Designing a minibinder against a rosid late embryogenesis abundant (LEA-2) protein

The target is a late embryogenesis abundant protein LEA-2 subgroup domain-containing protein from rosids.

Target sequence: MKIKSPKFRVRSASFSDFEVGNGTSPSFNLDMDVKFGVKNTNFGHFNYEDGIVEFEYRGTRIGQVNVYEARARARSTRKVADSLELTSNGLSANSQSQLASDISSGIIPITSASKLDGKIHLMKVIKKKKFAHMNCTMEIVLATQSVQNIVCK

Starting binder: DDEDDEDEEEFERQEKLAEVFQEGMEEVYEVLKARFPGNEEALERYAAYFSELFEQAFEAVVAAQQ

Folding the sequences together gives this model.
Amino acid sequence: MKIKSPKFRVRSASFSDFEVGNGTSPSFNLDMDVKFGVKNTNFGHFNYEDGIVEFEYRGTRIGQVNVYEARARARSTRKVADSLELTSNGLSANSQSQLASDISSGIIPITSASKLDGKIHLMKVIKKKKFAHMNCTMEIVLATQSVQNIVCK
Amino acid sequence: DDEDDEDEEEFERQEKLAEVFQEGMEEVYEVLKARFPGNEEALERYAAYFSELFEQAFEAVVAAQQ
Repeated sequence: MKIKSPKFRVRSASFSDFEVGNGTSPSFNLDMDVKFGVKNTNFGHFNYEDGIVEFEYRGTRIGQVNVYEARARARSTRKVADSLELTSNGLSANSQSQLASDISSGIIPITSASKLDGKIHLMKVIKKKKFAHMNCTMEIVLATQSVQNIVCK
Repeated sequence: DDEDDEDEEEFERQEKLAEVFQEGMEEVYEVLKARFPGNEEALERYAAYFSELFEQAFEAVVAAQQ
């Protein structure tokens, strides 16, 4: 019998506020609505603790959001919706010049990462510690003010 | 890694079948508990065995329905 690690992924994202500047210096300040999924392929439920999802632009953290403890039922995906701000305020000079290029191209690439600590409970007697890792890449499309090409490992 | 998301819609479609199988697993657990009261080691061993059988049966039913 093999108990598998659940998968933690960004399922979709959209924006409720979309401010991108290319005047004196490149910048963004975005309010993003995101839907996450905790996919549990085991025949036992996955109880996980509070976690944090961090979003990065080229290695710099641009935002984060809390995910509260919950249960992903056996053979199901627990769906979680949340909102967060993404900001370029903390970018280094090197990342700032890369942002100018990305804005010119119309695509801003970002990544998300997280780890949920939890336990799989199988047949009420078997308990195994497992982690649900998130490692996703996605693209912010300036022309449509949307997110595309969400790929999670 | 063989658990990519290419079949996510199919995974979600199987939710009702998975609930039926979970009910069956709970019934088996109650039989095991009645047979091995207070014997956690036996319960754990047989629970692991039956969990593997239920998973195999679930996969077979899914395959037969396609």

All structures and outcomes here come from computational prediction rather than measurement, so real binding may differ.

Q: Step 1 makes E44K+S51T in the binder's second helix, where E44 rests on target V125 and S51 on target L122. What happens?

A: It is a predicted gain and becomes the parent. K44 reaches target I126 as well as V125, while T51 shifts to target M1. Lysine's long stem and threonine's methyl may both suit this nonpolar patch.

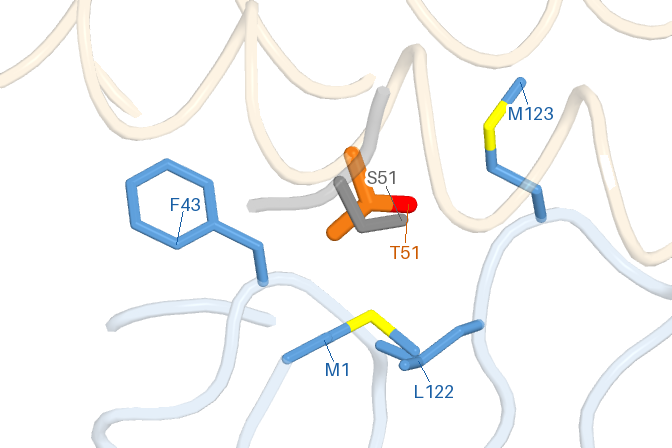
S51T beside target M1, F43, L122 and M123, with the old side chain gray, the new one orange and target residues blue. Throughout, dashed lines are the polar contacts of just the one model drawn; the description keeps to bonds found in a majority of the models.

Q: Step 2 tries F11L+E19I in the first helix. F11 lies against target K39, T41, R75 and S76, and E19 pairs with target R73. How does it fare?

A: It underperforms in silico and is dropped. L11 misses target T41, I19 only grazes R73, and binder E12 loses its salt bridge to target R11. Although binder E15 picks up R73, leucine may fill the ring's space poorly.

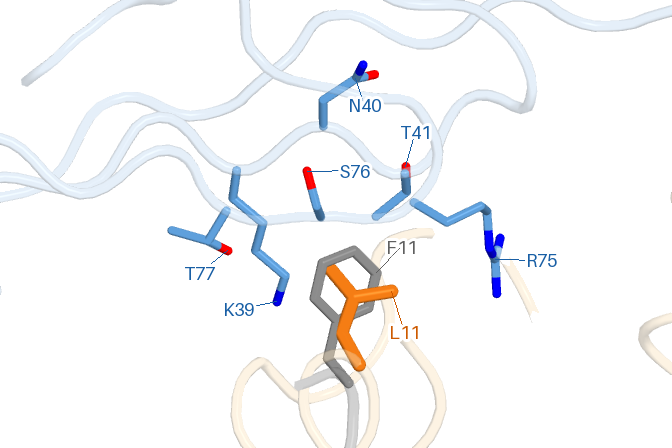
F11L near target K39, T41, R75 and S76.

Q: Step 3 is E15K+M25N. E15 touches target S76 and hydrogen-bonds to the T77 backbone, while M25 sits on target F43 and M123. What follows?

A: A large predicted loss follows, and the parent stays. The binder cannot be placed reliably, so contacts offer no explanation. Adding positive charge near a basic surface and making a greasy contact polar could each hurt.

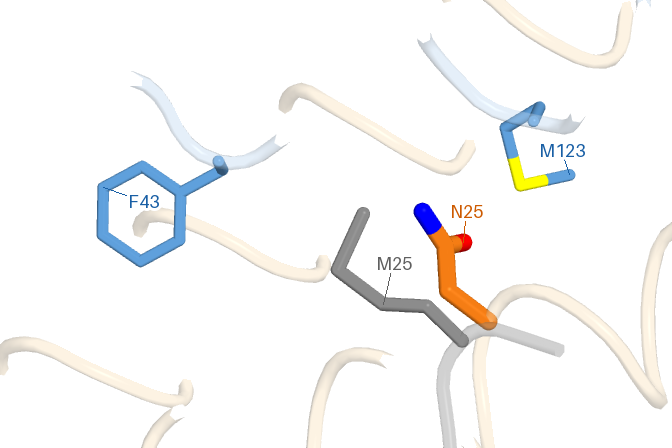
M25N beside target F43 and M123.

Q: Step 4 pairs D4S+F11L, changing a loop aspartate that bridges to target R9 and the ring on target K39, T41, R75 and S76. Better or poorer?

A: This is a poorer predicted binder and is set aside. S4 has no lasting contact, and L11 merely brushes target R75 and T77. New salt bridges elsewhere apparently fail to compensate. F11L, shared with step 2, is the natural suspect.

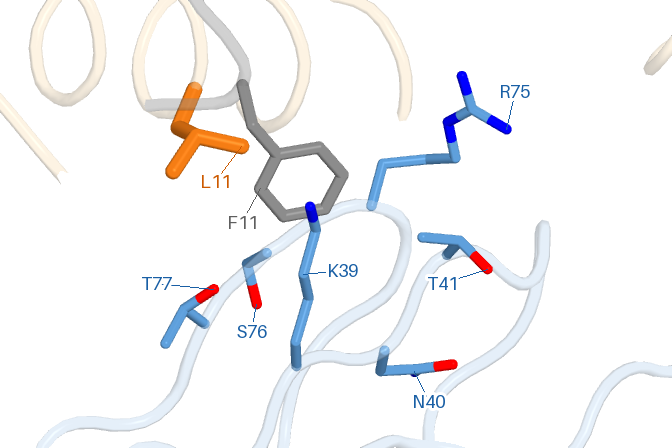
F11L among target K39, T41, R75, S76 and T77.

Q: Step 5, E19K+E30R, reverses the charges that pair with target R73 and K124, respectively. What is the effect?

A: The prediction is essentially unchanged, and the parent is retained. Neither new side chain holds on to the target. These salt bridges seem dispensable, which further implicates F11L in step 2.

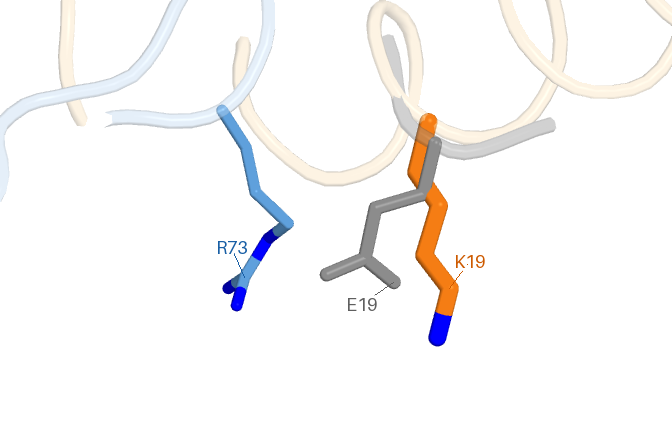
E19K beside target R73.

Q: Step 6 brings Q22H+V28I. Q22 skims target F43 and A74, and V28 leans on target M123. How does it compare?

A: It ties in silico and is not kept. H22 settles against target A74, while I28 loosens from M123. Salt bridges are also gained and lost elsewhere, so the changes may cancel.

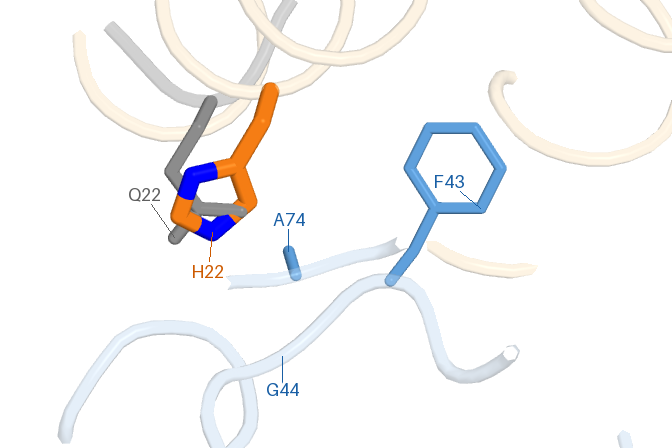
Q22H near target F43, G44 and A74.

Q: Step 7 tests F11H+A18W. F11 covers target K39, T41, R75 and S76, and A18 also meets R75. What results?

A: The pair is predicted to weaken binding sharply and is discarded. No dependable binding arrangement emerges. Histidine may be too polar to replace phenylalanine, or tryptophan too bulky for alanine's place.

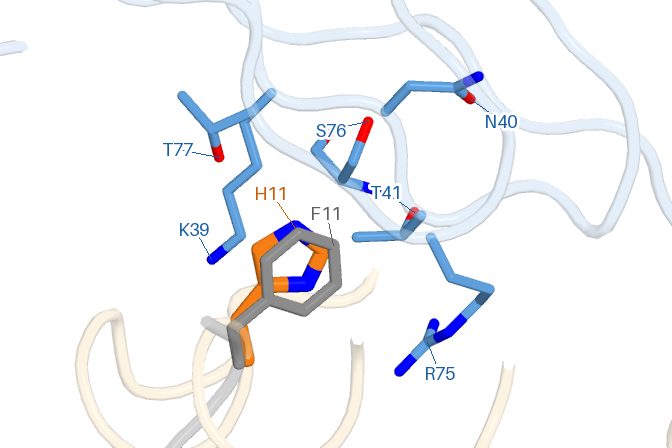
F11H near target K39, T41, R75 and S76.

Q: Step 8 is F11R+E12F, altering the same ring and the neighboring glutamate that bridges to target R11 and K79. How does it do?

A: It heavily underperforms the parent in silico and is dropped. The new arginine lies near the like charge of target K79, and F12 finds no stable partner. Repulsion probably compounds the loss of packing and salt bridges.

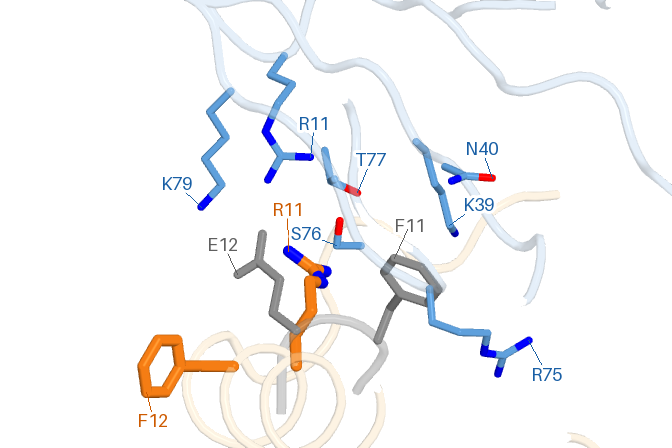
F11R+E12F near target R11, K39, R75 and K79.

Q: Step 9 makes M25V+A48P. M25 spans target F43 and M123, while A48 lightly touches target M1 and I126. What is the outcome?

A: It is a predicted loss, so the parent stands. V25 keeps target M123 but not F43, and P48 presses against M1 and I126. Valine may be too short, and proline may strain the second helix.

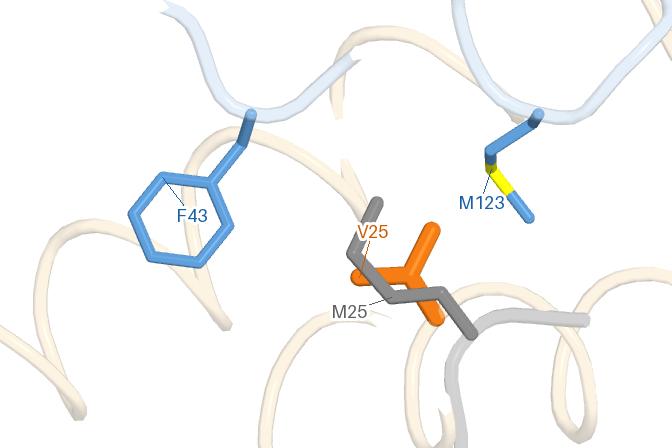
M25V beside target F43 and M123.

Q: Step 10 tries L43M+A48F, where binder L43 grazes target V125 and A48 grazes target M1 and I126. What changes?

A: Predicted binding stays about level, and neither mutation is kept. Both new side chains sit more firmly on those partners, but binder K44 leaves target V125, perhaps offsetting the extra packing.

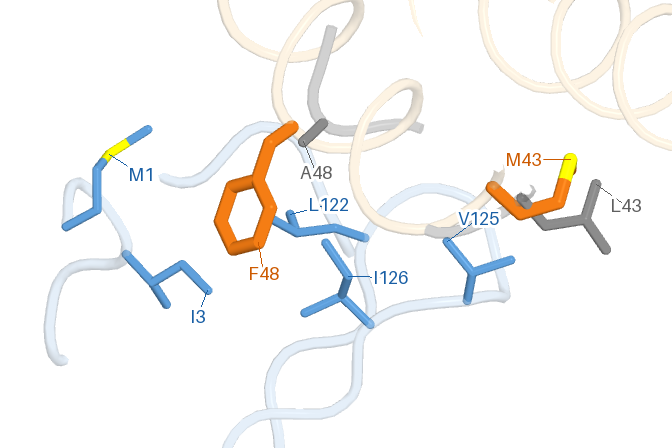
A48F+L43M near target M1, L122, V125 and I126.

Q: Step 11 is E8V+L43E. E8 forms salt bridges with target R9, R11 and K39 and a hydrogen bond with T77, while L43 brushes target V125. What happens?

A: The variant is a poorer predicted binder and is dropped. V8 scarcely reaches target R9 and R11, and E43 still only skims V125. Binder V28 and Y29 also slip off target M123 and K124, respectively. Losing the well-connected glutamate is the likeliest cause.

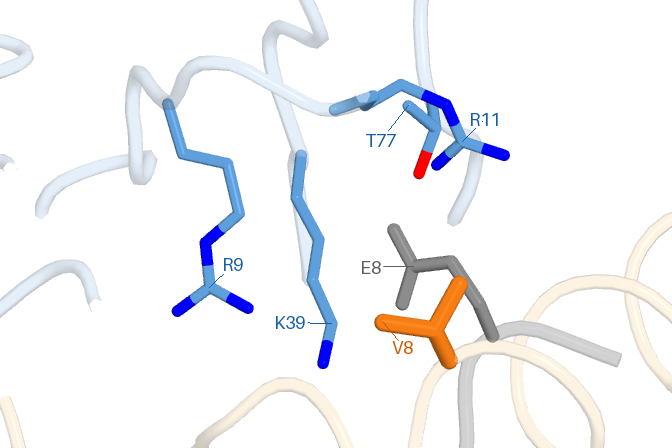
E8V among target R9, R11, K39 and T77.

Q: Step 12 introduces A18N+F58I. Both original residues touch target R75, and F58 also meets target F43. How does this fare?

A: A large loss is predicted, and the parent remains. With no trustworthy placement of the binder, the cause is uncertain. Asparagine might crowd target R75, or isoleucine might not replace the broad aromatic face.

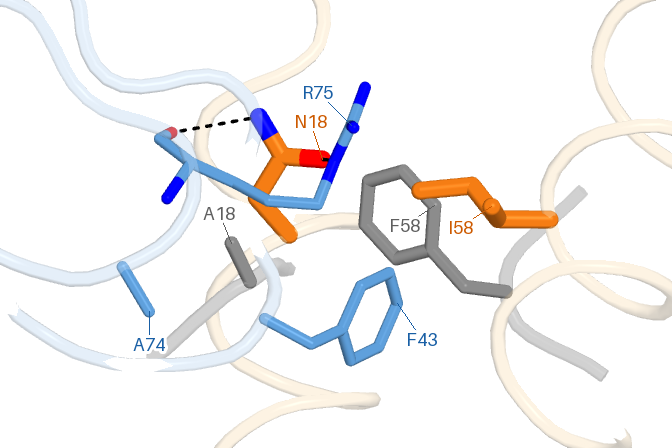
A18N+F58I near target F43, A74 and R75.

Q: Step 13 makes L43F+T51F. L43 is in light contact with target V125, and T51 rests on target M1. What do the rings do?

A: They are predicted to weaken binding greatly and are rejected. The ring at 43 packs against target V125, and F51 against target M1, F43, L122 and M123. However, binder V28, Y29 and K44 lose their respective contacts with target M123, K124 and V125, suggesting that the bulk wedges neighbors away.

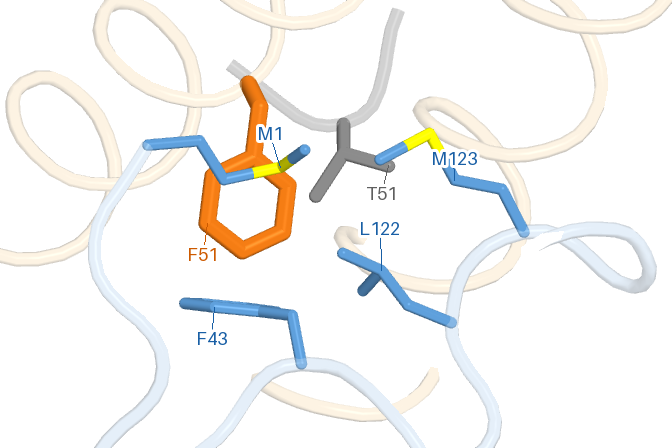
T51F among target M1, F43, L122 and M123.

Q: Step 14 is D1E+F11Y. D1 has no regular partner, while F11 lies on target K39, T41, R75 and S76. What is the result?

A: It underperforms in silico and is not carried forward. E1 stays free, and Y11 keeps only target K39 and S76. The added hydroxyl probably shifts the ring off T41 and R75.

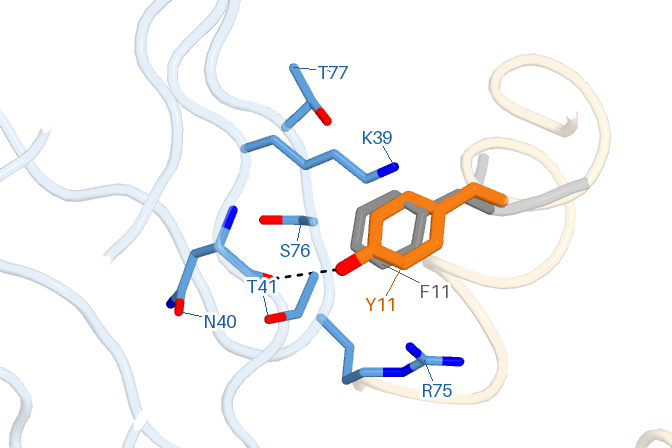
F11Y near target K39, T41, R75 and S76.

Q: Step 15 tests A48M+E55K. A48 just reaches target M1 and I126, and E55 lies against target F43. How does it compare?

A: It outperforms the parent in silico and replaces it. M48 packs against target M1 and I126, and K55 against M1 and F43, although binder K44 leaves target V125. Since similar packing at 48 brought no gain in step 10, methionine's flexibility or the lysine may make the difference.

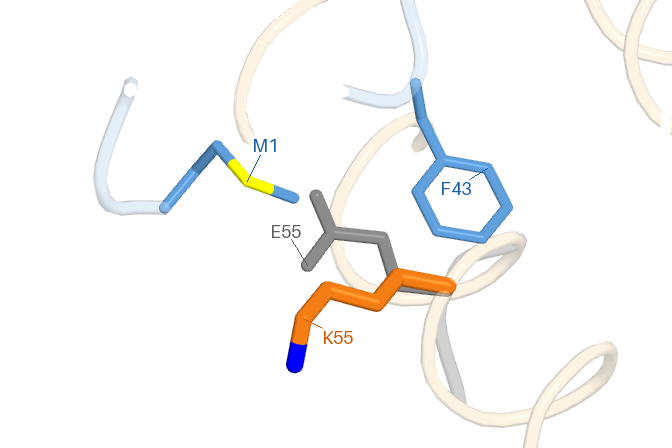
E55K beside target M1 and F43.

Q: Step 16 makes E19D+F50Y. E19 packs against and forms a salt bridge with target R73, while F50 touches target M123. What follows?

A: The pair is predicted to strengthen binding and is kept. D19 retains the salt bridge and Y50 the contact with M123. Binder E8 gains packing on target K39, while binder Q14 loses a hydrogen bond to target R75. These small shifts do not clearly explain the gain.

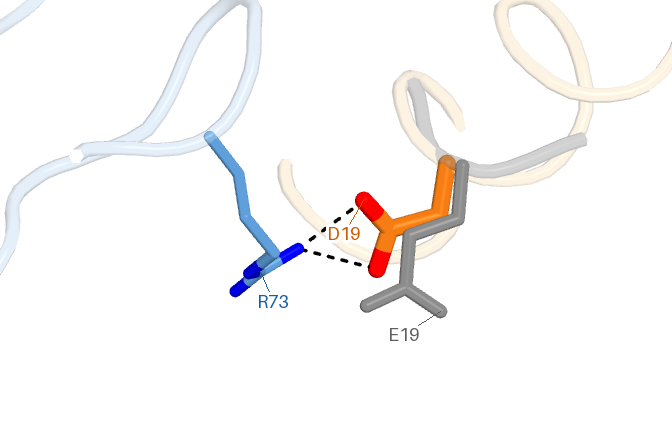
E19D beside target R73.

The best design carries E19D+E44K+A48M+F50Y+S51T+E55K. It is a far better predicted binder than the start, with a confidently modelled interface.

Final binder: DDEDDEDEEEFERQEKLADVFQEGMEEVYEVLKARFPGNEEALKRYAMYYTELFKQAFEAVVAAQQ

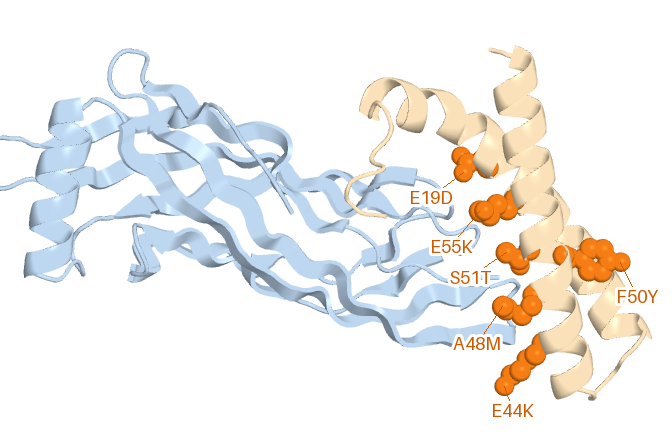
The final complex, with the target pale blue, the binder pale orange and side chains that differ from the start as orange spheres.

Against the target's basic strands, the predictions favor acids at binder positions 8, 12 and 15, meeting target K39, R11, K79 and R73. They also favor phenylalanine at 11, on target K39, T41, R75 and S76: every variant replacing it fares worse. Small A18 and aromatic F58 beside target R75, and M25 on target F43, appear worth preserving.

At the nonpolar patch of target M1, F43 and L122 through I126, they favor long, flexible side chains at binder positions 44, 48 and 55, compact threonine at 51, and tyrosines at 29 and 50. They argue against positive charge at 11 or 15, proline at 48, and large rings together at 43 and 51. Mutations always come in pairs here, so each single-position preference remains an inference.